# Editing a minibinder against Streptomyces TraB

The target is the conjugal transfer protein TraB from Streptomyces.

Target sequence: MGEIQPARNTAPTPGGDGARYTTLQNRLTAFAEDLGRADALLAQLAKRIEGNAERATGIARRAAESDFDSKPVRLAEAVGLALGGNVPDVRRLARMAAATAQQADNARHTHQRLYGRLHNVRSQRTARTPKPGAFNRPT

Starting binder: NKLEEFEKKNEKLLDEFKEGVRKFKKELKEHKHDEEGYENIVLKFIEDSKKFLKKILKSLLEALEEAEEEEE

Co-folded model of the target and the binder:
Amino acid sequence: MGEIQPARNTAPTPGGDGARYTTLQNRLTAFAEDLGRADALLAQLAKRIEGNAERATGIARRAAESDFDSKPVRLAEAVGLALGGNVPDVRRLARMAAATAQQADNARHTHQRLYGRLHNVRSQRTARTPKPGAFNRPT
Amino acid sequence: NKLEEFEKKNEKLLDEFKEGVRKFKKELKEHKHDEEGYENIVLKFIEDSKKFLKKILKSLLEALEEAEEEEE
Repeated sequence: MGEIQPARNTAPTPGGDGARYTTLQNRLTAFAEDLGRADALLAQLAKRIEGNAERATGIARRAAESDFDSKPVRLAEAVGLALGGNVPDVRRLARMAAATAQQADNARHTHQRLYGRLHNVRSQRTARTPKPGAFNRPT
Repeated sequence: NKLEEFEKKNEKLLDEFKEGVRKFKKELKEHKHDEEGYENIVLKFIEDSKKFLKKILKSLLEALEEAEEEEE
């Protein structure tokens, strides 16, 4: 009997392994999406901070032109400079969120490349478990 | 004030997070042949990163709201 059934692949059903692979793929996708939302939020915050800094600076300039007491003018100017100094840091955080989202996508693609074929094989083997009796018959 | 405190904390936290991403990349390369290890590293990184981002975003929003109230 030269025909050995592929039944030697009667392996156990690794449903847990299949679910784990799919769960991880989904978790990485969701994480990258969360990081994209964080990037957008931080970009909006950076614009808000920049606008506030520009308004504070404008207030200081107008007050200086009106011969207003120099103490409040210097305070308004200092507030404008402090707010503006934070914009680069917030933008750096936004860029780090975007870069981390890309790293999450890279990890997802690597996970799929390394283990995706094994996952497909495991899922297919579950559906083709052969009958035991056919395997044990001598020719 | 809160913005100055945030700036100092932000620089430190950003450096720590950057190091965390570097370690994450290194550990993934070391576990390419260990599916369970690879997956555990990914899950841990996702959880830690979410906690970090939630903390710093909350701190930033609180500092900005306080600064806007003072400006008005």

Every statement about binding here, like every structure, comes from a computed prediction and not from a measurement.

## Along the binder's second helix

The first candidate makes the edit Tyr38→Asn, early in the binder's second helix. Tyr38 lies against target Thr110, His111 and Tyr115 and hydrogen-bonds to the backbone of target Ala107. All told, the variant is predicted to bind far more weakly, and it has no reliable placement on the target. Asparagine is probably too small and polar to replace the ring. The starting design remains the baseline, the best design so far.

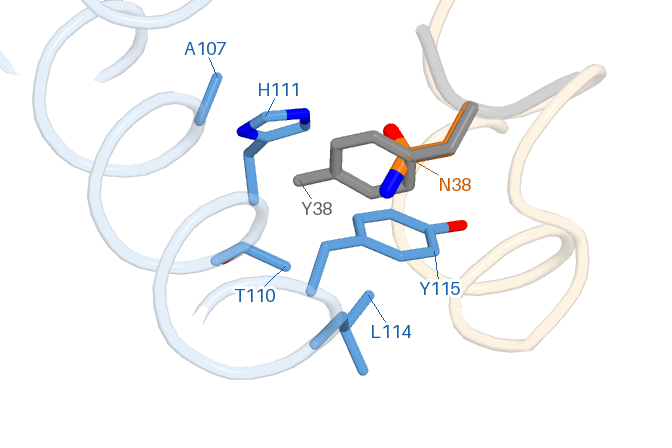
Tyr38→Asn beside target Ala107, Thr110, His111 and Tyr115, with the old side chain gray, the new one orange and target residues blue. Dashes in these pictures mark polar contacts in a single prediction; a bond that most other predictions lack is treated as absent in the text.

Next come Glu35→Lys and Leu43→Trp. Binder Glu35 touches target Tyr115, makes a backbone hydrogen bond with it and forms a salt bridge with target Arg122, while Leu43 meets target Leu24 and Arg27. There is reason to expect that the pair makes binding neither stronger nor weaker, so the baseline stays. Lys35 keeps only the packing against Tyr115, and Trp43 additionally reaches target Thr23. The losses and gains may cancel, or each may matter little.

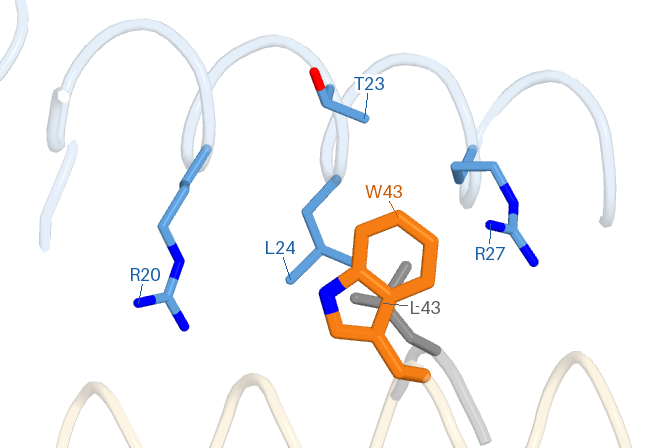
Leu43→Trp with target Arg20, Thr23, Leu24 and Arg27.

Tyr38→Leu and Glu68→Leu replace the ring beside target His111 and a hydrogen bond to target Asn52. Predicted engagement falls far below the baseline, with no dependable bound arrangement. Hydrophobic character alone may be insufficient at position 38, although the second edit could contribute.

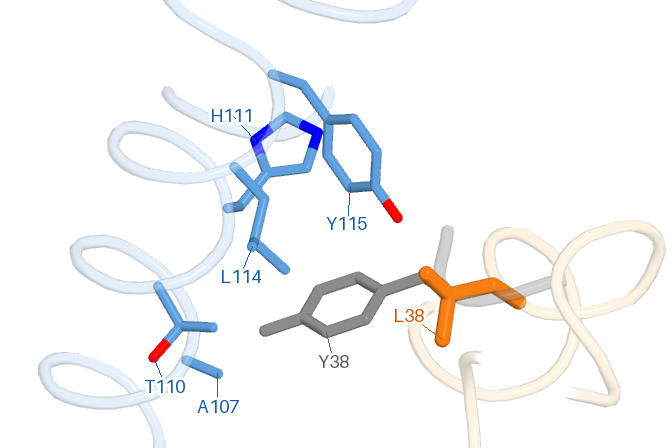
Tyr38→Leu, overlaid on the baseline's pose, among target Ala107, Thr110, His111 and Tyr115.

Glu35→Asp shortens the partner of target Arg122, while Leu60→Glu changes a side chain resting on target Leu45 and Val90. All told, this variant is expected to bind much more weakly, and its position is uncertain. Burying a carboxylate between nonpolar residues is a plausible cost, but it cannot be separated from the shortening at position 35.

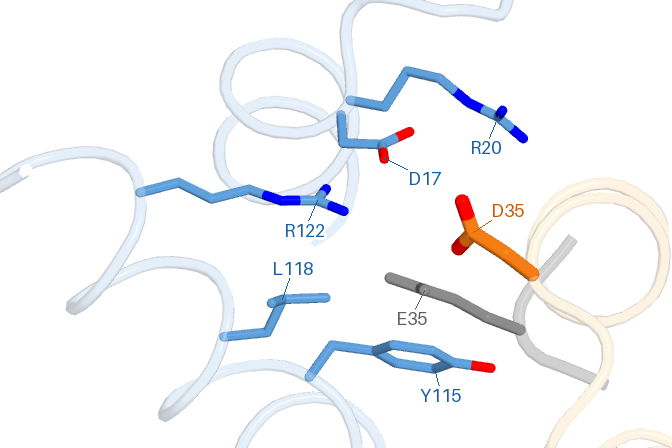
Glu35→Asp near target Asp17, Tyr115 and Arg122.

Another candidate combines Tyr38→Asp, at the ring against target Thr110 and His111, with Leu64→Phe, where leucine touches target Leu45 and Ile49. There is reason to expect far weaker binding, and no trustworthy contacts emerge. As with asparagine and leucine, losing the aromatic ring at position 38 is a likely cause, though extra bulk at 64 may also matter.

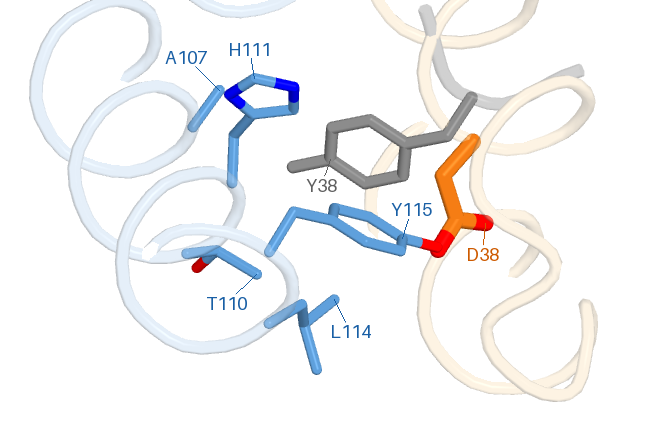
Tyr38→Asp with target Ala107, Thr110, His111 and Tyr115.

## The first helix and the connecting loop

Val21→Arg alters a residue in the binder's first helix that only grazes target Thr100 and Gln103. The computed effect on target engagement is an improvement, and this candidate becomes the baseline. Arg21 hydrogen-bonds with Gln103, and binder Phe24 now touches that residue too, although binder Leu14 loses target Arg92 and binder Glu39 its bond to target His111. The long polar side chain apparently reaches a partner with which valine's side chain cannot bond.

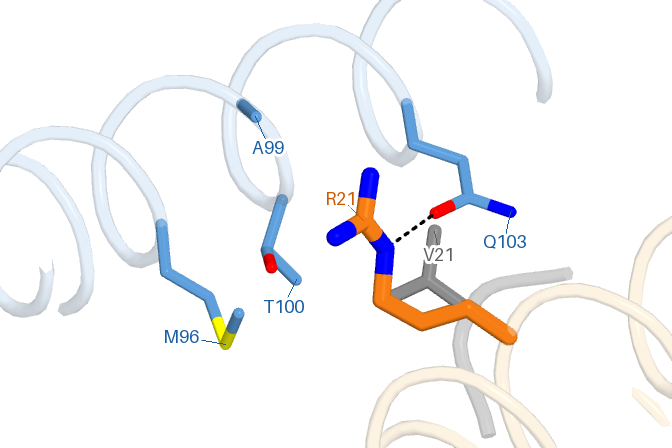
Val21→Arg facing target Met96, Ala99, Thr100 and Gln103.

Lys32→Asp, Glu35→Arg and Ile56→Thr arrive together. In the binder's loop, Lys32 touches target Leu114 and makes a backbone hydrogen bond to target Tyr115; Glu35 pairs with target Arg122, and Ile56 rests on target Leu93. All told, the variant is predicted to bind more weakly and is set aside. Asp32 loses Leu114, Arg35 trades Arg122 for target Asp17, and Thr56 still touches Leu93. Reduced nonpolar packing may outweigh the new polar contacts, but no single edit can be blamed.

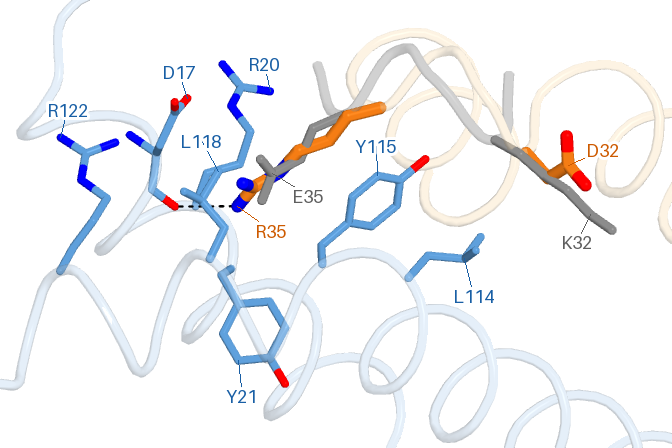
Glu35→Arg and Lys32→Asp near target Asp17, Leu114, Tyr115 and Arg122.

Leu28→Met changes a residue late in the first helix that has only glancing contact with target Ala107. There is reason to expect that this edit makes binding much weaker, and the binder finds no convincing placement. The contacts do not explain so large an effect. Perhaps the branched leucine helps hold the binder's own helices together.

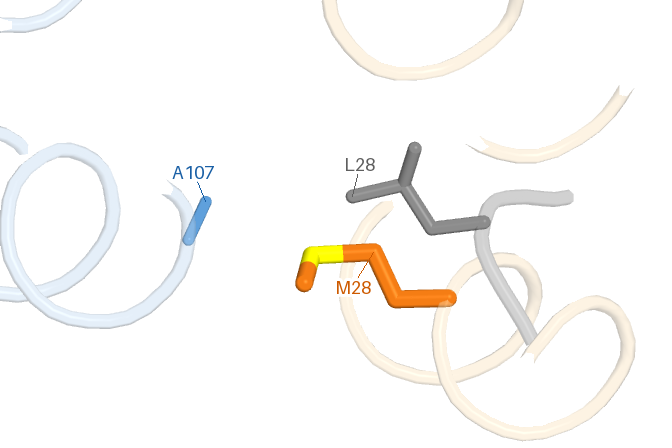
Leu28→Met beside target Ala107.

## Facing target Arg20 to Asp34

Glu35→Asp is now paired with Ile46→Ala. Binder Glu35 contacts target Tyr115 and Arg122, and Ile46 lies against target Arg27 and Phe31. Modelled engagement is greatly reduced relative to the baseline, without a well-defined complex. Alanine might leave a cavity beside Phe31. However, both candidates containing Asp35 fare badly, so the aspartate is also a suspect.

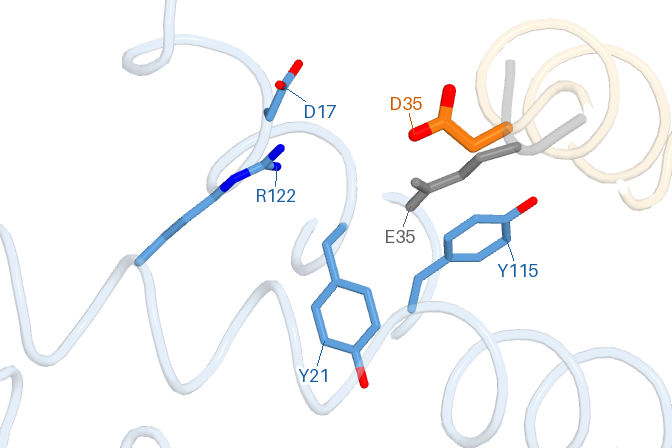
Glu35→Asp with target Asp17, Tyr21, Tyr115 and Arg122.

The next edits are Ile46→Trp, Lys50→Trp and Leu64→Ile. Binder Ile46 sits on target Arg27 and Phe31, Lys50 forms a salt bridge with target Asp34, and Leu64 touches target Arg48 and Ile49. All told, predicted binding is far weaker, and the new contacts cannot be assigned. Two tryptophans a helical turn apart may crowd the surface around Phe31, and the charge that paired with Asp34 is gone.

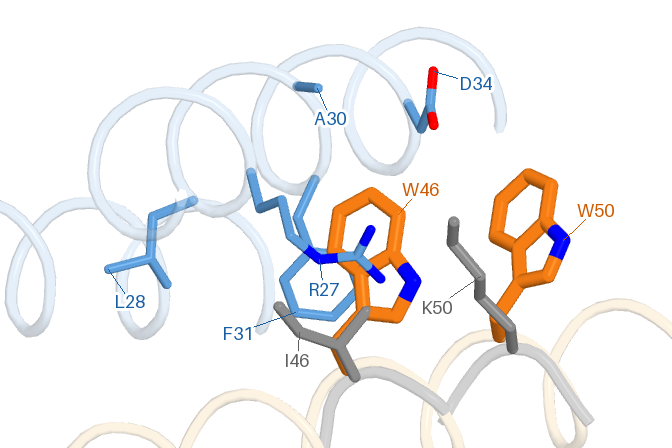
Ile46→Trp and Lys50→Trp opposite target Arg27, Phe31 and Asp34.

Phe17→Leu, Glu36→Trp and Glu39→Phe involve both binder helices. Phe17 contacts target Met96 and Thr100, Glu36 brushes target Arg20, and Glu39 lies against target Arg20 and Leu24. There is reason to expect much weaker binding, with no credible bound structure. Swapping acids for bulky rings beside an arginine could be responsible, as could shrinking Phe17. The baseline still carries only Val21→Arg.

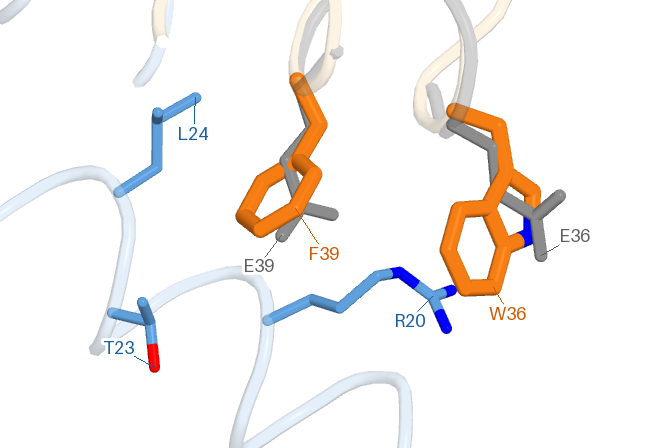
Glu39→Phe and Glu36→Trp near target Arg20, Thr23 and Leu24.

## Near the binder's termini

Glu7→Lys and Glu71→Leu sit near opposite ends of the binder's chain. Glu7 is close to the like charge of target Asp89, and Glu71 has no consistent partner. Predicted engagement improves, and both edits enter the baseline. Lys7 forms a salt bridge with Asp89, Leu71 settles against target Asn52, Arg55, Ala56 and Val79, and binder Phe6 gains target Asn86 and Val90. Turning repulsion into attraction and extending the packed surface could each help, but their shares are unknown.

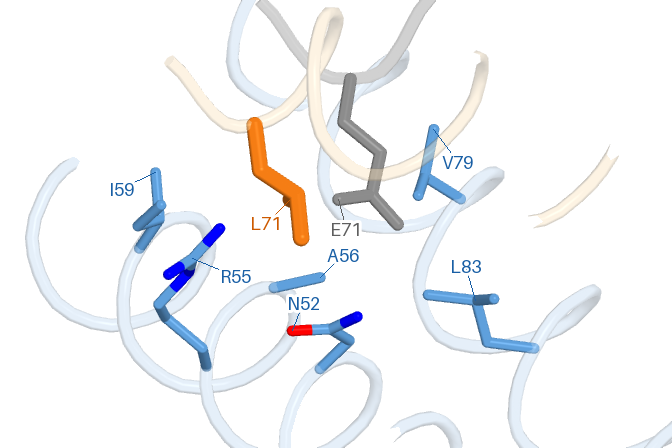
Glu71→Leu among target Asn52, Arg55, Ala56 and Val79.

Lys7→Asp, Leu61→Trp and Glu68→Thr follow. Binder Lys7 pairs with target Asp89, Leu61 touches target Leu45, and Glu68 makes a salt bridge to target Arg48 and a hydrogen bond to target Asn52. All told, the variant is computed to bind far more weakly. Asp7 puts a negative charge back beside Asp89, Thr68 has no lasting contact, and Trp61 still meets Leu45. Binder Leu3 and Phe6 also lose packing, suggesting that this whole end of the interface loosens.

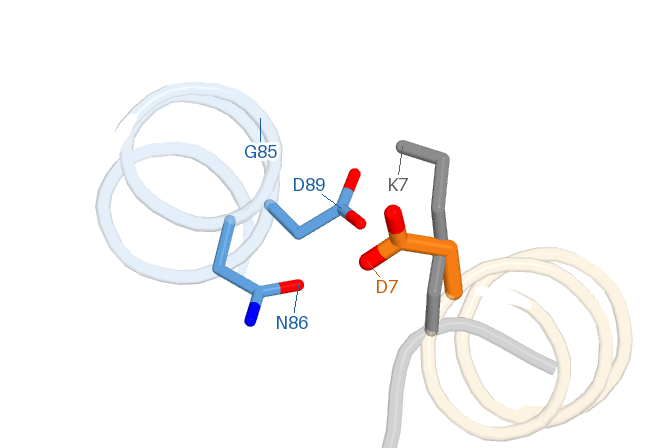
Lys7→Asp with target Gly85, Asn86 and Asp89.

## Around target Met96 and its flanks

His33→Tyr changes a loop residue that skims target Tyr115, and Leu53→Phe changes a second-helix residue that scarcely reaches target Leu35 and Ala38. There is reason to expect stronger binding, and both edits are carried forward. Tyr33 remains marginal, whereas Phe53 fits against target Leu35, Met96 and Ala97, with some contacts lost along the binder's first helix. A larger ring filling spare hydrophobic space is the likelier explanation, though neither edit is tested alone.

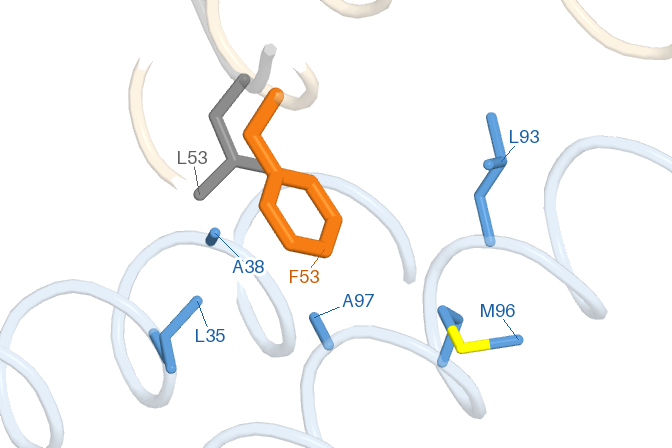
Leu53→Phe among target Leu35, Ala38, Leu93, Met96 and Ala97.

Lys18→Glu reverses the charge of a first-helix residue lying against target Met96. Predicted engagement is comparable to the baseline, which keeps its lysine. Glu18 still touches Met96, presumably because either side chain offers a carbon stem. Elsewhere, binder Asp15 gains a salt bridge with target Arg92, while binder Phe6 and Phe17 lose some packing.

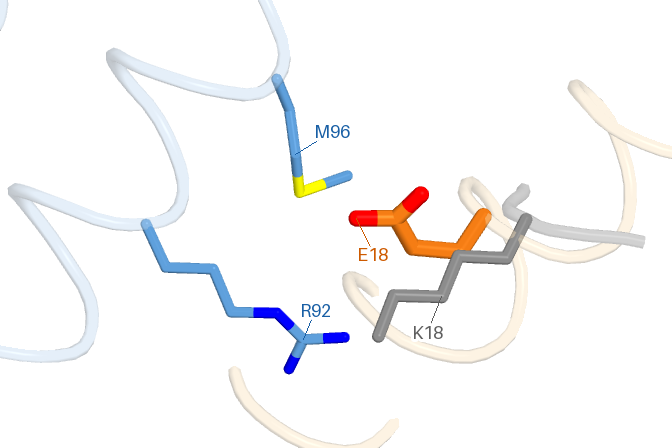
Lys18→Glu beside target Arg92 and Met96.

Lys18→Glu then appears with Leu64→Glu and Glu72→Gln. Binder Lys18 touches target Met96, Leu64 rests on target Arg48 and Ile49, and the terminal Glu72 has no regular partner. All told, this variant is predicted to bind more strongly and becomes the baseline. Glu18 now adds a salt bridge with target Arg92, Glu64 retains Ile49, and Gln72 stays free. Binder Leu14 gains target Asp89 and Leu93, while binder Lys7 loses its salt bridge. Since Lys18→Glu alone changes little, the gain seems to need at least one companion edit, whose own contacts do not explain it.

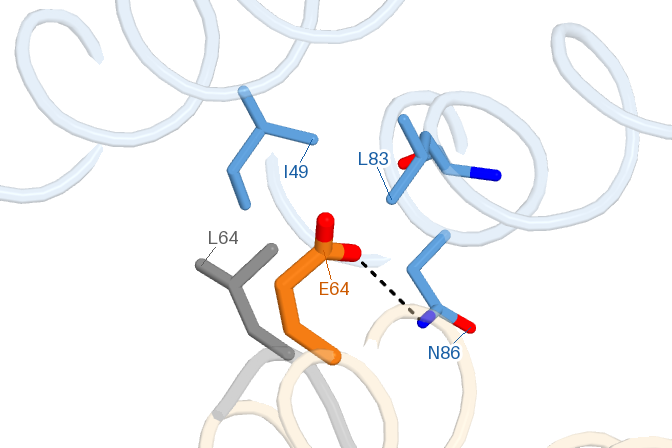
Leu64→Glu near target Ile49, Leu83 and Asn86, with the earlier binder overlaid on the candidate's pose.

Asn10→Thr, Tyr38→Phe and Glu68→Leu span the interface. Binder Asn10 and Glu68 lightly touch target Asp89 and Leu83, respectively, while Tyr38 meets target Thr110 and His111 and bonds to the backbone of target Ala107. There is reason to expect essentially unchanged binding, and the edits are not kept. Thr10 stays peripheral, and Leu68 touches target Asn52. Phe38 lacks the hydrogen bond but adds packing with target Leu24, Leu114 and Tyr115. This suggests that the ring matters more than the hydroxyl, although the other edits could mask a cost.

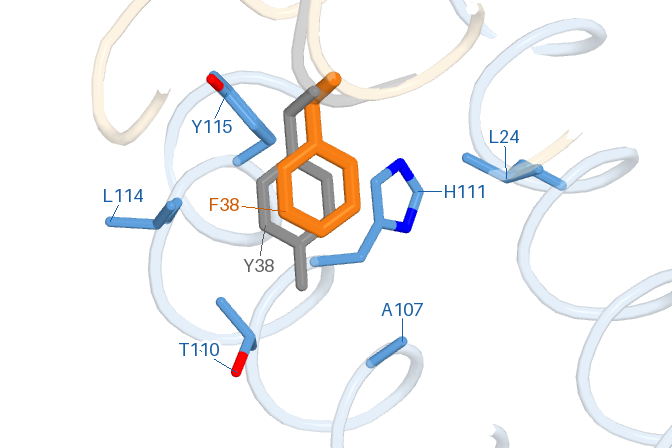
Tyr38→Phe among target Leu24, Ala107, Thr110, His111, Leu114 and Tyr115.

## The whole interface

The best design overall carries Glu7→Lys, Lys18→Glu, Val21→Arg, His33→Tyr, Leu53→Phe, Leu64→Glu, Glu71→Leu and Glu72→Gln. It is predicted to bind far better than the starting design, with a confidently modelled interface.

Final binder: NKLEEFKKKNEKLLDEFEEGRRKFKKELKEHKYDEEGYENIVLKFIEDSKKFFKKILKSLLEAEEEAEEELQ

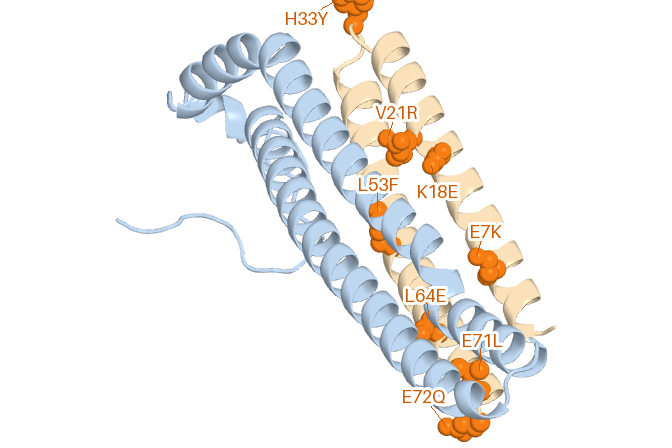
The final complex, with the target pale blue, the binder pale orange and side chains that differ from the start as orange spheres.

The predictions favor a continuous hydrophobic face along the binder's second helix. Binder Val42, Leu43, Phe45 and Ile46 cover target Leu24, Leu28 and Phe31. Binder Phe52, Phe53, Ile56 and Leu60, joined by Leu14 and Phe17 from the first helix, cover the region around target Val90, Leu93 and Met96. Leucine at binder position 71 extends this face to target Val79 and Leu83. Position 38 appears to need an aromatic ring, either tyrosine or phenylalanine.

Around that face, the predictions favor arginine at binder position 21 to hydrogen-bond with target Gln103, the only gain traced to a single edit. With less certainty, they favor lysine over an acid at position 7, near target Asp89, and accommodate acids facing target Arg20, Arg92 and Arg122.

They argue most directly against removing the ring at binder position 38 or placing methionine at 28. Aspartate at 35, alanine at 46, paired tryptophans at 46 and 50, glutamate at 60 and large rings at 36 and 39 also look risky, though each is seen only alongside other edits.